# Designing a minibinder against a DUF4937 protein

A tyrosine sits in a loop between a helix and a strand of our target, a DUF4937 domain-containing protein from Brevibacillus. Around it, hydrophobic side chains mingle with charged ones to form the site for a 68-residue minibinder. All structures and binding effects described here, however plausible, are computed predictions and not measurements.

Target sequence: MLIKWIACQVREGQKQSFSRGQEQWRAVREVDGFLGQAGGWNVSDPAEAVILAFWRDEAAYRAFMANHHDPIFAKTRQQQTYERIRVELYERVRDMPGTMENVLDALAVGKWLRLERRPVLPEADSLAGWTGAAAGVAGKAVKDGGRFLVATVWDAAQPDQEGTSGAIIAALEDAWLVLP

Starting binder: GKEEELERLIRKYKEQFDEAEEGEEERQVLFVISEEVAKLYGFNLENPEDKLRVIRILAPVFPEIAKM

The two are predicted to dock like this:
Amino acid sequence: MLIKWIACQVREGQKQSFSRGQEQWRAVREVDGFLGQAGGWNVSDPAEAVILAFWRDEAAYRAFMANHHDPIFAKTRQQQTYERIRVELYERVRDMPGTMENVLDALAVGKWLRLERRPVLPEADSLAGWTGAAAGVAGKAVKDGGRFLVATVWDAAQPDQEGTSGAIIAALEDAWLVLP
Amino acid sequence: GKEEELERLIRKYKEQFDEAEEGEEERQVLFVISEEVAKLYGFNLENPEDKLRVIRILAPVFPEIAKM
Repeated sequence: MLIKWIACQVREGQKQSFSRGQEQWRAVREVDGFLGQAGGWNVSDPAEAVILAFWRDEAAYRAFMANHHDPIFAKTRQQQTYERIRVELYERVRDMPGTMENVLDALAVGKWLRLERRPVLPEADSLAGWTGAAAGVAGKAVKDGGRFLVATVWDAAQPDQEGTSGAIIAALEDAWLVLP
Repeated sequence: GKEEELERLIRKYKEQFDEAEEGEEERQVLFVISEEVAKLYGFNLENPEDKLRVIRILAPVFPEIAKM
């Protein structure tokens, strides 16, 4: 499973336009190998949009980028709404079950997304210190072998930001949810 | 002058481009430097001739811009 983390710094006064553009990504639902997408606003930086997308594998993702991405992106008109974008790619190395079996099932009920970069993969299979998460996933960076992502989805109380490098917490937007 | 400011812009955005993920991130870097160069020289990117001038200025450092 390929995990795509997108962060956009949205221009002042452009959040509504960005959000309307993000809703048009529902078109990705029918693309081969698409597994799910969720996103929302960073609670600590209200101008930052955070999106997490899941693909079956890198081959399916690269085919999407080659064949489907640009026509959809053009229709969103999102490029003019943000001043900066960061894209990080991770390959799943561990499922982290919580009250639900996997992170994809959790997307349907998620209210919060917690993202943390780590230099070392967590030792435990559990979400110890993340009590209340619906589910999570850990990934290894595609470009950087010394970096890992821990992503957890939360369906009730807002998670805390406790962590060495600081966590990013997004308040998920229902209208940005895309499920196959 | 404008040449010194152009050199500063190119250094700044070349660093960002080299760190960028292929696809959306690289495309955005090229878009932003194109707007900055257009602003510096008083060009309008909606005008095809002005867009071509910006491409000619930037293509020696960013050959990918010719495909935008």

The binder meets the site with its second helix and the preceding loop. At the start, its Glu21 pairs with target Arg62 and Lys143, its Glu24 with target Lys4, and its Arg27 with target Asp70, while its Gln28 lies against that tyrosine, Tyr82. Every mutation is in the binder, and each design is compared with the parent sequence, meaning the best one so far.

## An outlying loop and the Tyr82 patch

Glu46 to Asp ranks worse. Glu46 lies in a binder loop with no lasting hold on the target, yet with the shorter side chain the complex cannot be modelled reliably. The contacts offer no explanation.

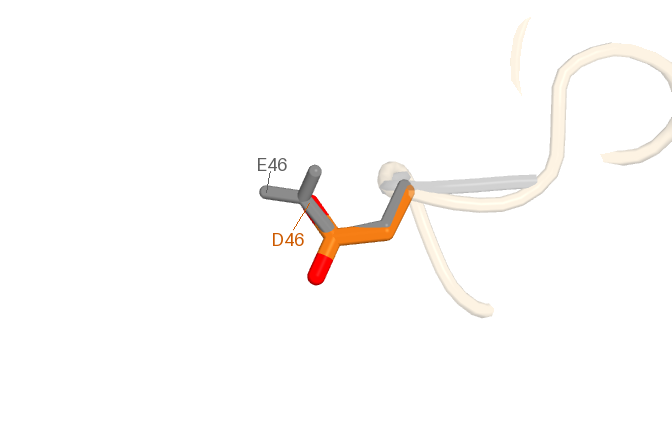
Glu46 to Asp overlaid on the parent's pose, with the old side chain gray and the new one orange; target residues, blue in the close-ups, are too distant to appear here. Here and below, any dashes link polar atoms that lie close in one sampled model; only those that persist from model to model count as bonds in the text.

Gln28 to Glu is expected to reduce affinity. The glutamine, on the second helix, hydrogen-bonds to target Gln79 and rests against Tyr82 and Ile85; the variant has no dependable placement. Glutamate keeps the shape but cannot donate a hydrogen bond, and its charge may suit this partly hydrophobic patch poorly.

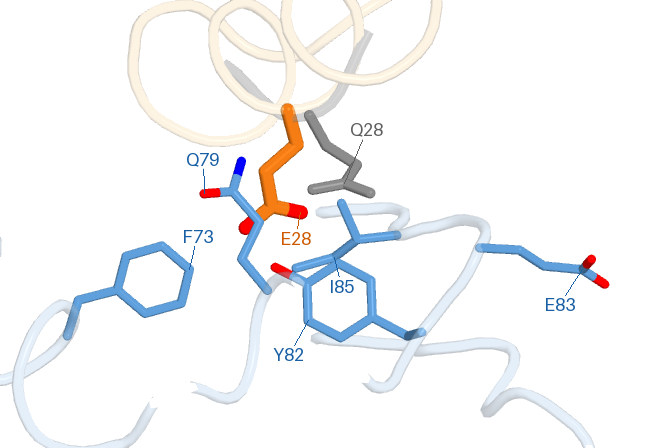
Gln28 to Glu overlaid on the parent's pose, near target Gln79, Tyr82 and Ile85.

Gln28 to Trp gives a better predicted binder. The hydrogen bond to target Gln79 goes, but the ring lies against target Tyr82, Glu83 and Ile85. A broad, uncharged surface plausibly repays the lost bond. Trp28 enters the parent sequence.

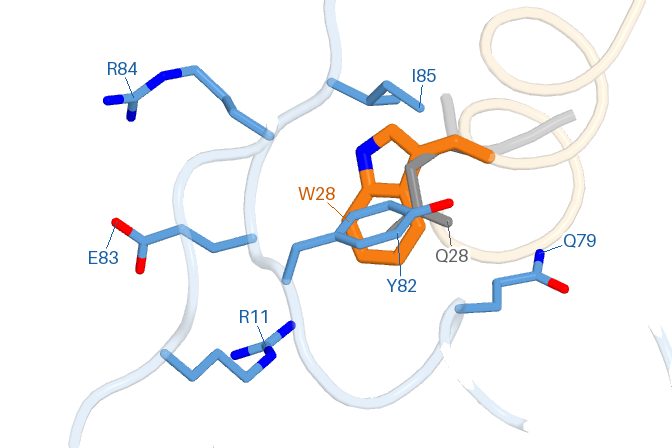
Gln28 to Trp beside target Tyr82, Glu83 and Ile85.

Trp28 to Arg ranks far worse. The ring that covered target Tyr82 and Ile85 is gone, and no credible pose emerges. With the glutamate result, this suggests that the patch disfavors a charge of either sign.

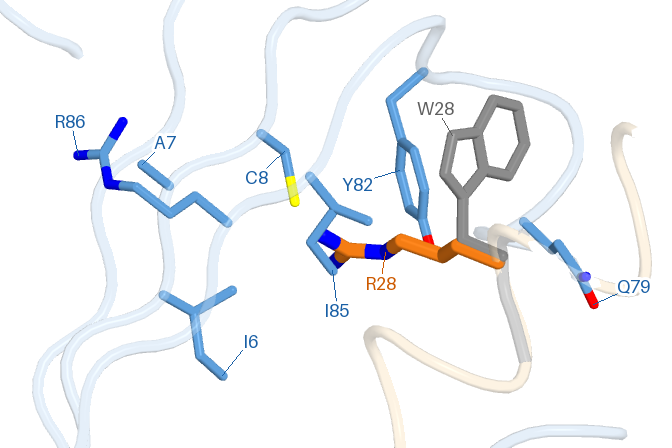
Trp28 to Arg overlaid on the parent's pose, near target Gln79, Tyr82 and Ile85.

Combining Arg27 to Thr, Trp28 to Met and Phe31 to Gln yields a much poorer predicted binder. In the parent, Arg27 pairs with target Asp70 and contacts Phe73 and Gln79, Trp28 covers the Tyr82 patch, and Phe31 leans on target Gln79. The variant's placement is uncertain. Two rings and a salt bridge are removed together, so we cannot apportion the loss.

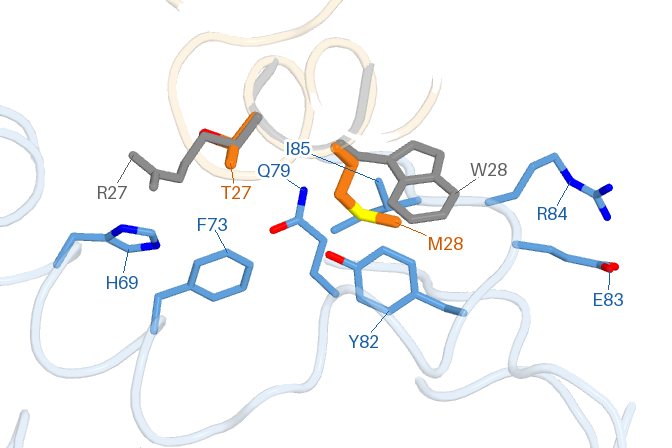
Trp28 to Met and Arg27 to Thr overlaid on the parent's pose, near target Phe73, Gln79 and Tyr82.

## The acidic stretch and its neighbors

With Glu21 to Arg, Glu24 to Val and Glu25 to Met, the design is predicted to bind far more weakly. In the parent, Glu21 pairs with target Arg62 and Lys143, Glu24 engages target Lys4 and His69, and Glu25 hydrogen-bonds to the backbone of target Val87. No convincing complex remains. Stripping acids from a basic surface, and adding a positive charge, is a likely cause.

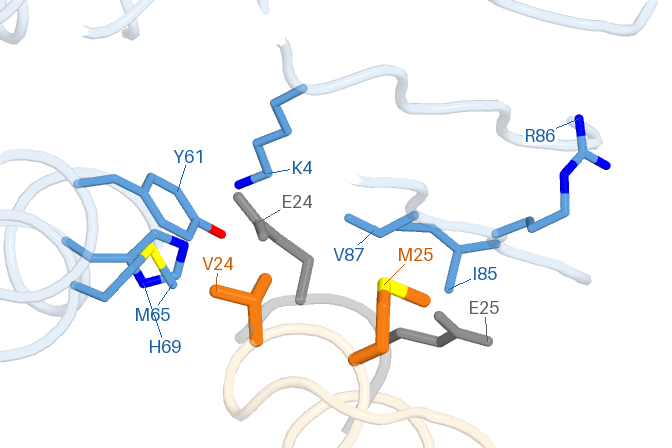
Glu24 to Val and Glu25 to Met overlaid on the parent's pose, near target Lys4, His69 and Val87.

Glu21 to Asp, Glu25 to Asp and Trp28 to Phe together rank far worse. Charge and aromatic character are preserved, yet the binder finds no reliable position. The shorter side chains may fall short of target Arg62, Lys143, Val87 or the Tyr82 patch, though this design cannot tell us which.

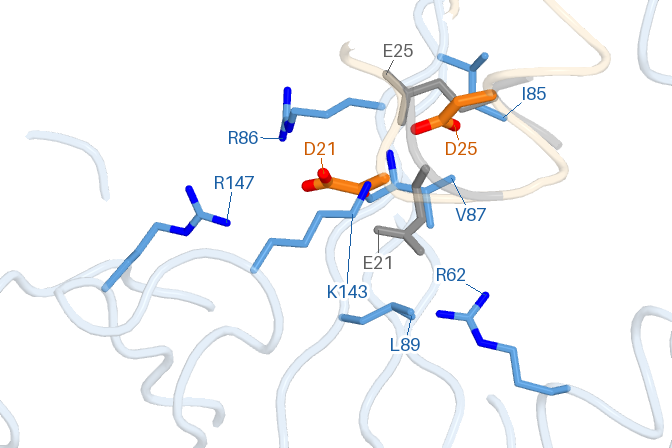
Glu21 to Asp and Glu25 to Asp overlaid on the parent's pose, near target Arg62, Val87 and Lys143.

A large drop in affinity is expected from Glu21 to Lys, Glu25 to Gln and Arg27 to Met. The pose is again doubtful. Lysine would put a positive charge where Glu21 meets target Arg62 and Lys143, and methionine cannot pair with target Asp70, but none of the mutations is isolated.

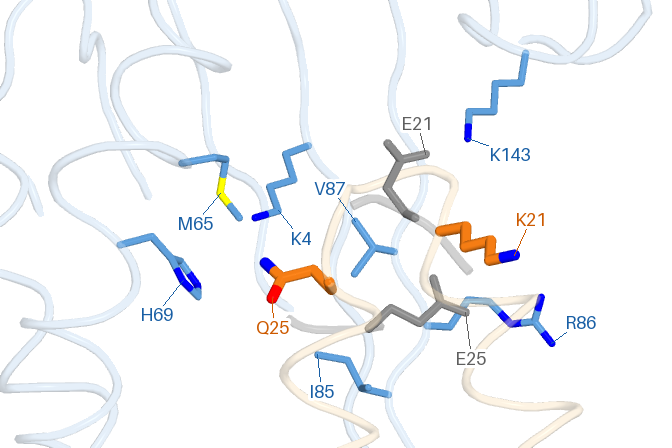
Glu25 to Gln and Glu21 to Lys, with target Arg86, Val87 and Lys143.

Glu25 to Leu alone makes a poorer predicted binder. The glutamate touches target Ile85 and Val87 and hydrogen-bonds to the Val87 backbone; with leucine, the docking is unresolved. Hydrophobic neighbors make leucine look reasonable, but an exposed strand backbone also offers hydrogen bonds, and leucine's side chain cannot accept one.

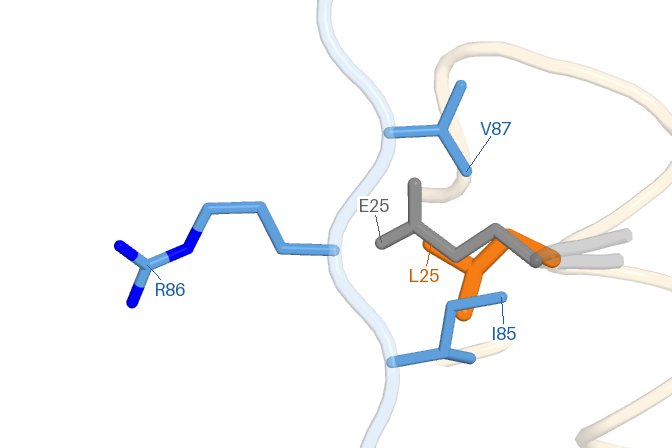
Glu25 to Leu beside target Ile85, Arg86 and Val87.

Arg27 to His ranks about the same. Histidine keeps the contact with target Phe73 while giving up the salt bridge to Asp70 and the hydrogen bond to Gln79. Those polar links therefore seem dispensable in this setting. The parent retains Arg27.

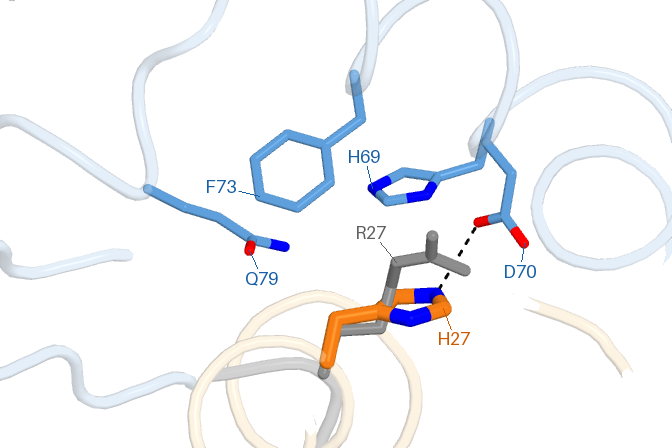
Arg27 to His, with target Asp70, Phe73 and Gln79.

## The first helix and the loop facing Lys143

Phe17 to Tyr is expected to enhance affinity. Neither residue, on the first helix, makes a persistent target contact, but the binder shifts. Its Glu22 takes over from Glu21 against target Val87 and Leu89, while Glu21 leaves target Arg62 and gains a backbone hydrogen bond with Lys143. The added hydroxyl presumably acts indirectly, perhaps by adjusting the loop. Tyr17 is carried forward.

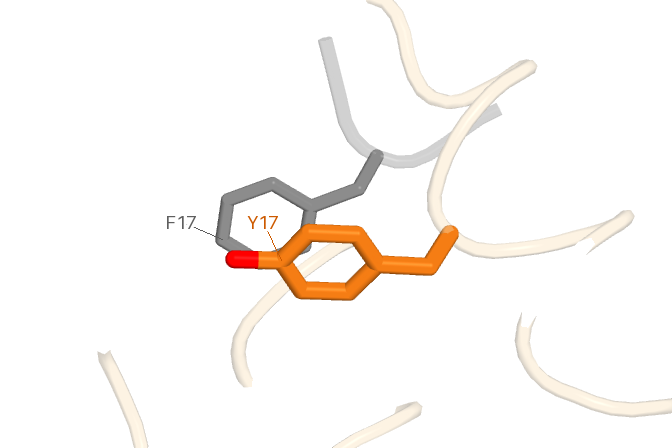
Phe17 to Tyr, with no target residue near enough to be drawn.

The design with Glu21 to Phe, Glu22 to Asp and Arg27 to Tyr is predicted to bind more weakly. Phe21 lies against target Lys143 without the earlier hydrogen bond. Asp22 gains target Tyr61 and Arg62 but loses Lys143 and Leu89. Tyr27 touches target Asp70 and Phe73 with no salt bridge. Binder Glu24, Trp28 and Phe31 also lose contacts, so the new interactions apparently fail to repay the old.

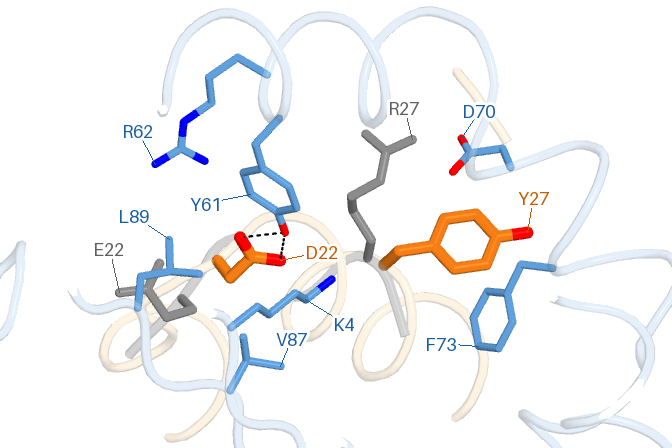
Glu22 to Asp and Arg27 to Tyr among target Tyr61, Arg62, Asp70 and Phe73.

## Along the second helix

Glu35 to Asp ranks better. Both acids hydrogen-bond to target Gln79 and Gln80, and only the longer one also rests against Gln79. Aspartate may make these bonds at a smaller cost in flexibility, although the contacts show no obvious gain. The parent sequence now carries Asp35.

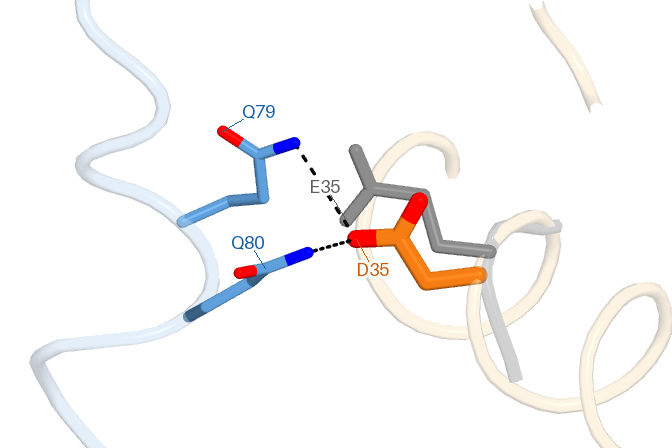
Glu35 to Asp beside target Gln79 and Gln80.

Gly23 to Pro, Trp28 to Gln and Asp35 to Glu together give a far better predicted binder, which becomes the parent. Gly23 only grazed target Met65, and Pro23 has no regular partner. Gln28 covers less of the target than tryptophan but hydrogen-bonds to the backbone of Tyr82 as well as Gln79. Glu35 trades the target glutamines for a salt bridge with target Arg11.

The pose also moves, bringing binder Gln16 and Glu19 to target Arg84 and taking Phe31 away from target Asp70 and Phe73. Proline often suits a helix's first turn and may stiffen this junction. Since the other mutations restore starting residues, it is a tempting explanation, but it is never tested alone.

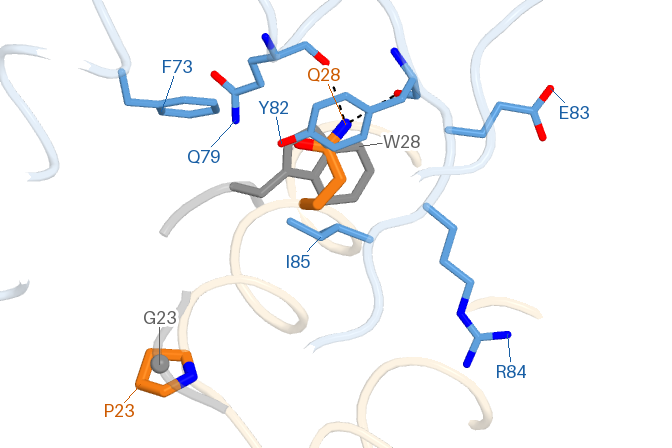
Trp28 to Gln and Gly23 to Pro, with target Gln79, Tyr82 and Ile85.

Changing binder Arg11 to Glu, Gln28 to Arg and Val32 to Asn is expected to reduce affinity sharply. Binder position 11 stays off the interface. Arg28 keeps the backbone hydrogen bonds but brings its charge close to the target's own Arg11, and Asn32 replaces valine's contact with target Glu83 by a bond to that residue's backbone. The links to target Arg84 and the hydrogen bond to His69 disappear. Repulsion fits the earlier arginine result at position 28, though the other mutations may contribute.

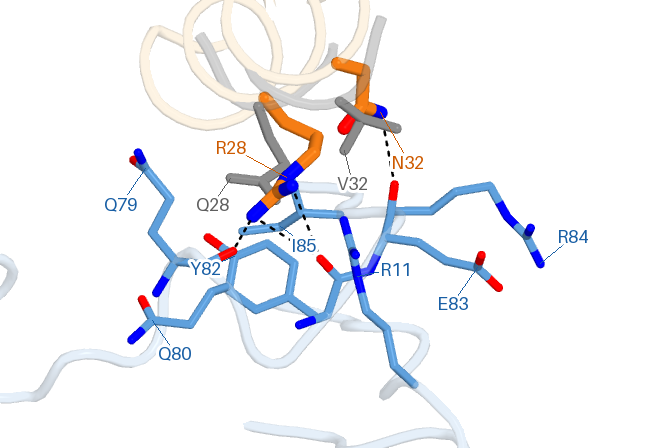
Gln28 to Arg and Val32 to Asn near target Arg11, Tyr82 and Glu83.

## The Arg84 edge and the outer helices

Glu19 to Asp leaves predicted affinity essentially unchanged. This loop residue keeps its salt bridge with target Arg84 and adds one with Arg86. Exposed ion pairs compete with water, which may be why the addition brings little. Glu19 stays.

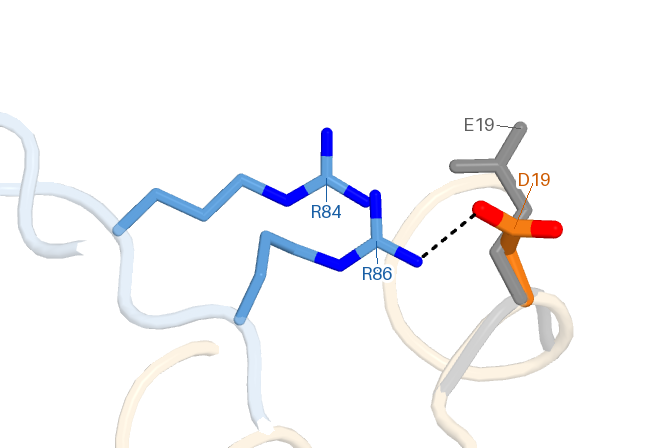
Glu19 to Asp, with target Arg84 and Arg86.

Lys14 to Arg ranks level with the parent and is not kept. Neither side chain, on the first helix, holds on to the target. Binder Glu25 loses its hydrogen bond to the target Val87 backbone at no evident cost, so that bond alone may not explain the preference for glutamate over leucine.

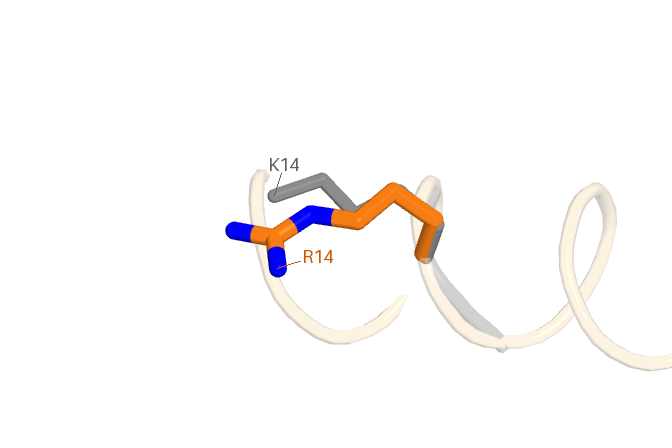
Lys14 to Arg, with no target residue within drawing distance.

Ile55 to Met is neither a better nor a poorer predicted binder. This exchange of hydrophobic residues on the third helix involves no sustained target contact, and the parent keeps Ile55.

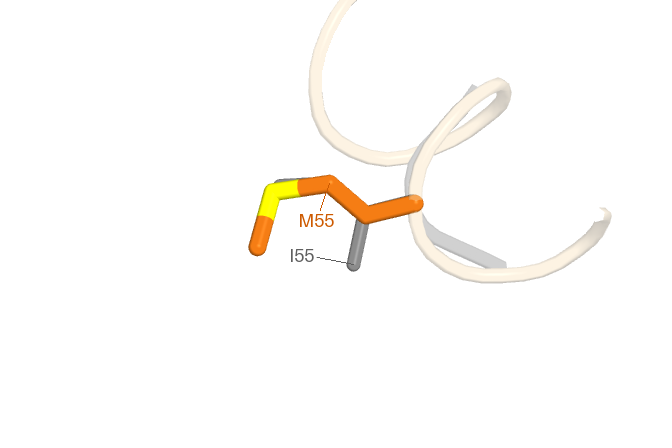
Ile55 to Met, with no target residue close enough to show.

## What the target asks of a binder

The best design overall comes from combining Gly23 to Pro, Trp28 to Gln and Asp35 to Glu. It ranks far better than the start, and its interface is predicted with confidence.

Final binder: GKEEELERLIRKYKEQYDEAEEPEEERQVLFVISEEVAKLYGFNLENPEDKLRVIRILAPVFPEIAKM

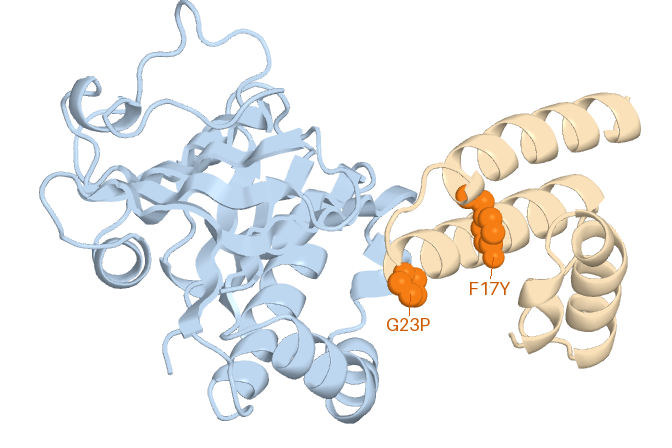
The final complex, with the target pale blue, the binder pale orange and side chains that differ from the start as orange spheres.

Only Tyr17 and Pro23 differ from the starting binder, and neither makes a steady target contact. The predictions favor both, probably for how they position the residues that do.

They also favor an acidic run along the target's basic surface. Binder Glu21 meets target Lys143 and Arg147, Glu22 meets Arg62 and Lys143, Glu24 meets Lys4, Tyr61 and His69, and Glu25 meets Arg86 and Val87. At the edges, either acid at binder position 19 serves target Arg84, and Glu35 reaches target Arg11, although aspartate ranks better there in an earlier parent.

At binder position 28, the predictions favor an uncharged residue against target Tyr82 and Ile85: tryptophan in the early setting, hydrogen-bonding glutamine in the final one. Binder Phe31 and Val32 add nonpolar contact nearby, and position 27 tolerates histidine as well as arginine in the parent tested.

The changes to avoid, by these predictions, are a charge at position 28, leucine at position 25, aspartate at position 46, and replacing several glutamates between positions 21 and 25 at once.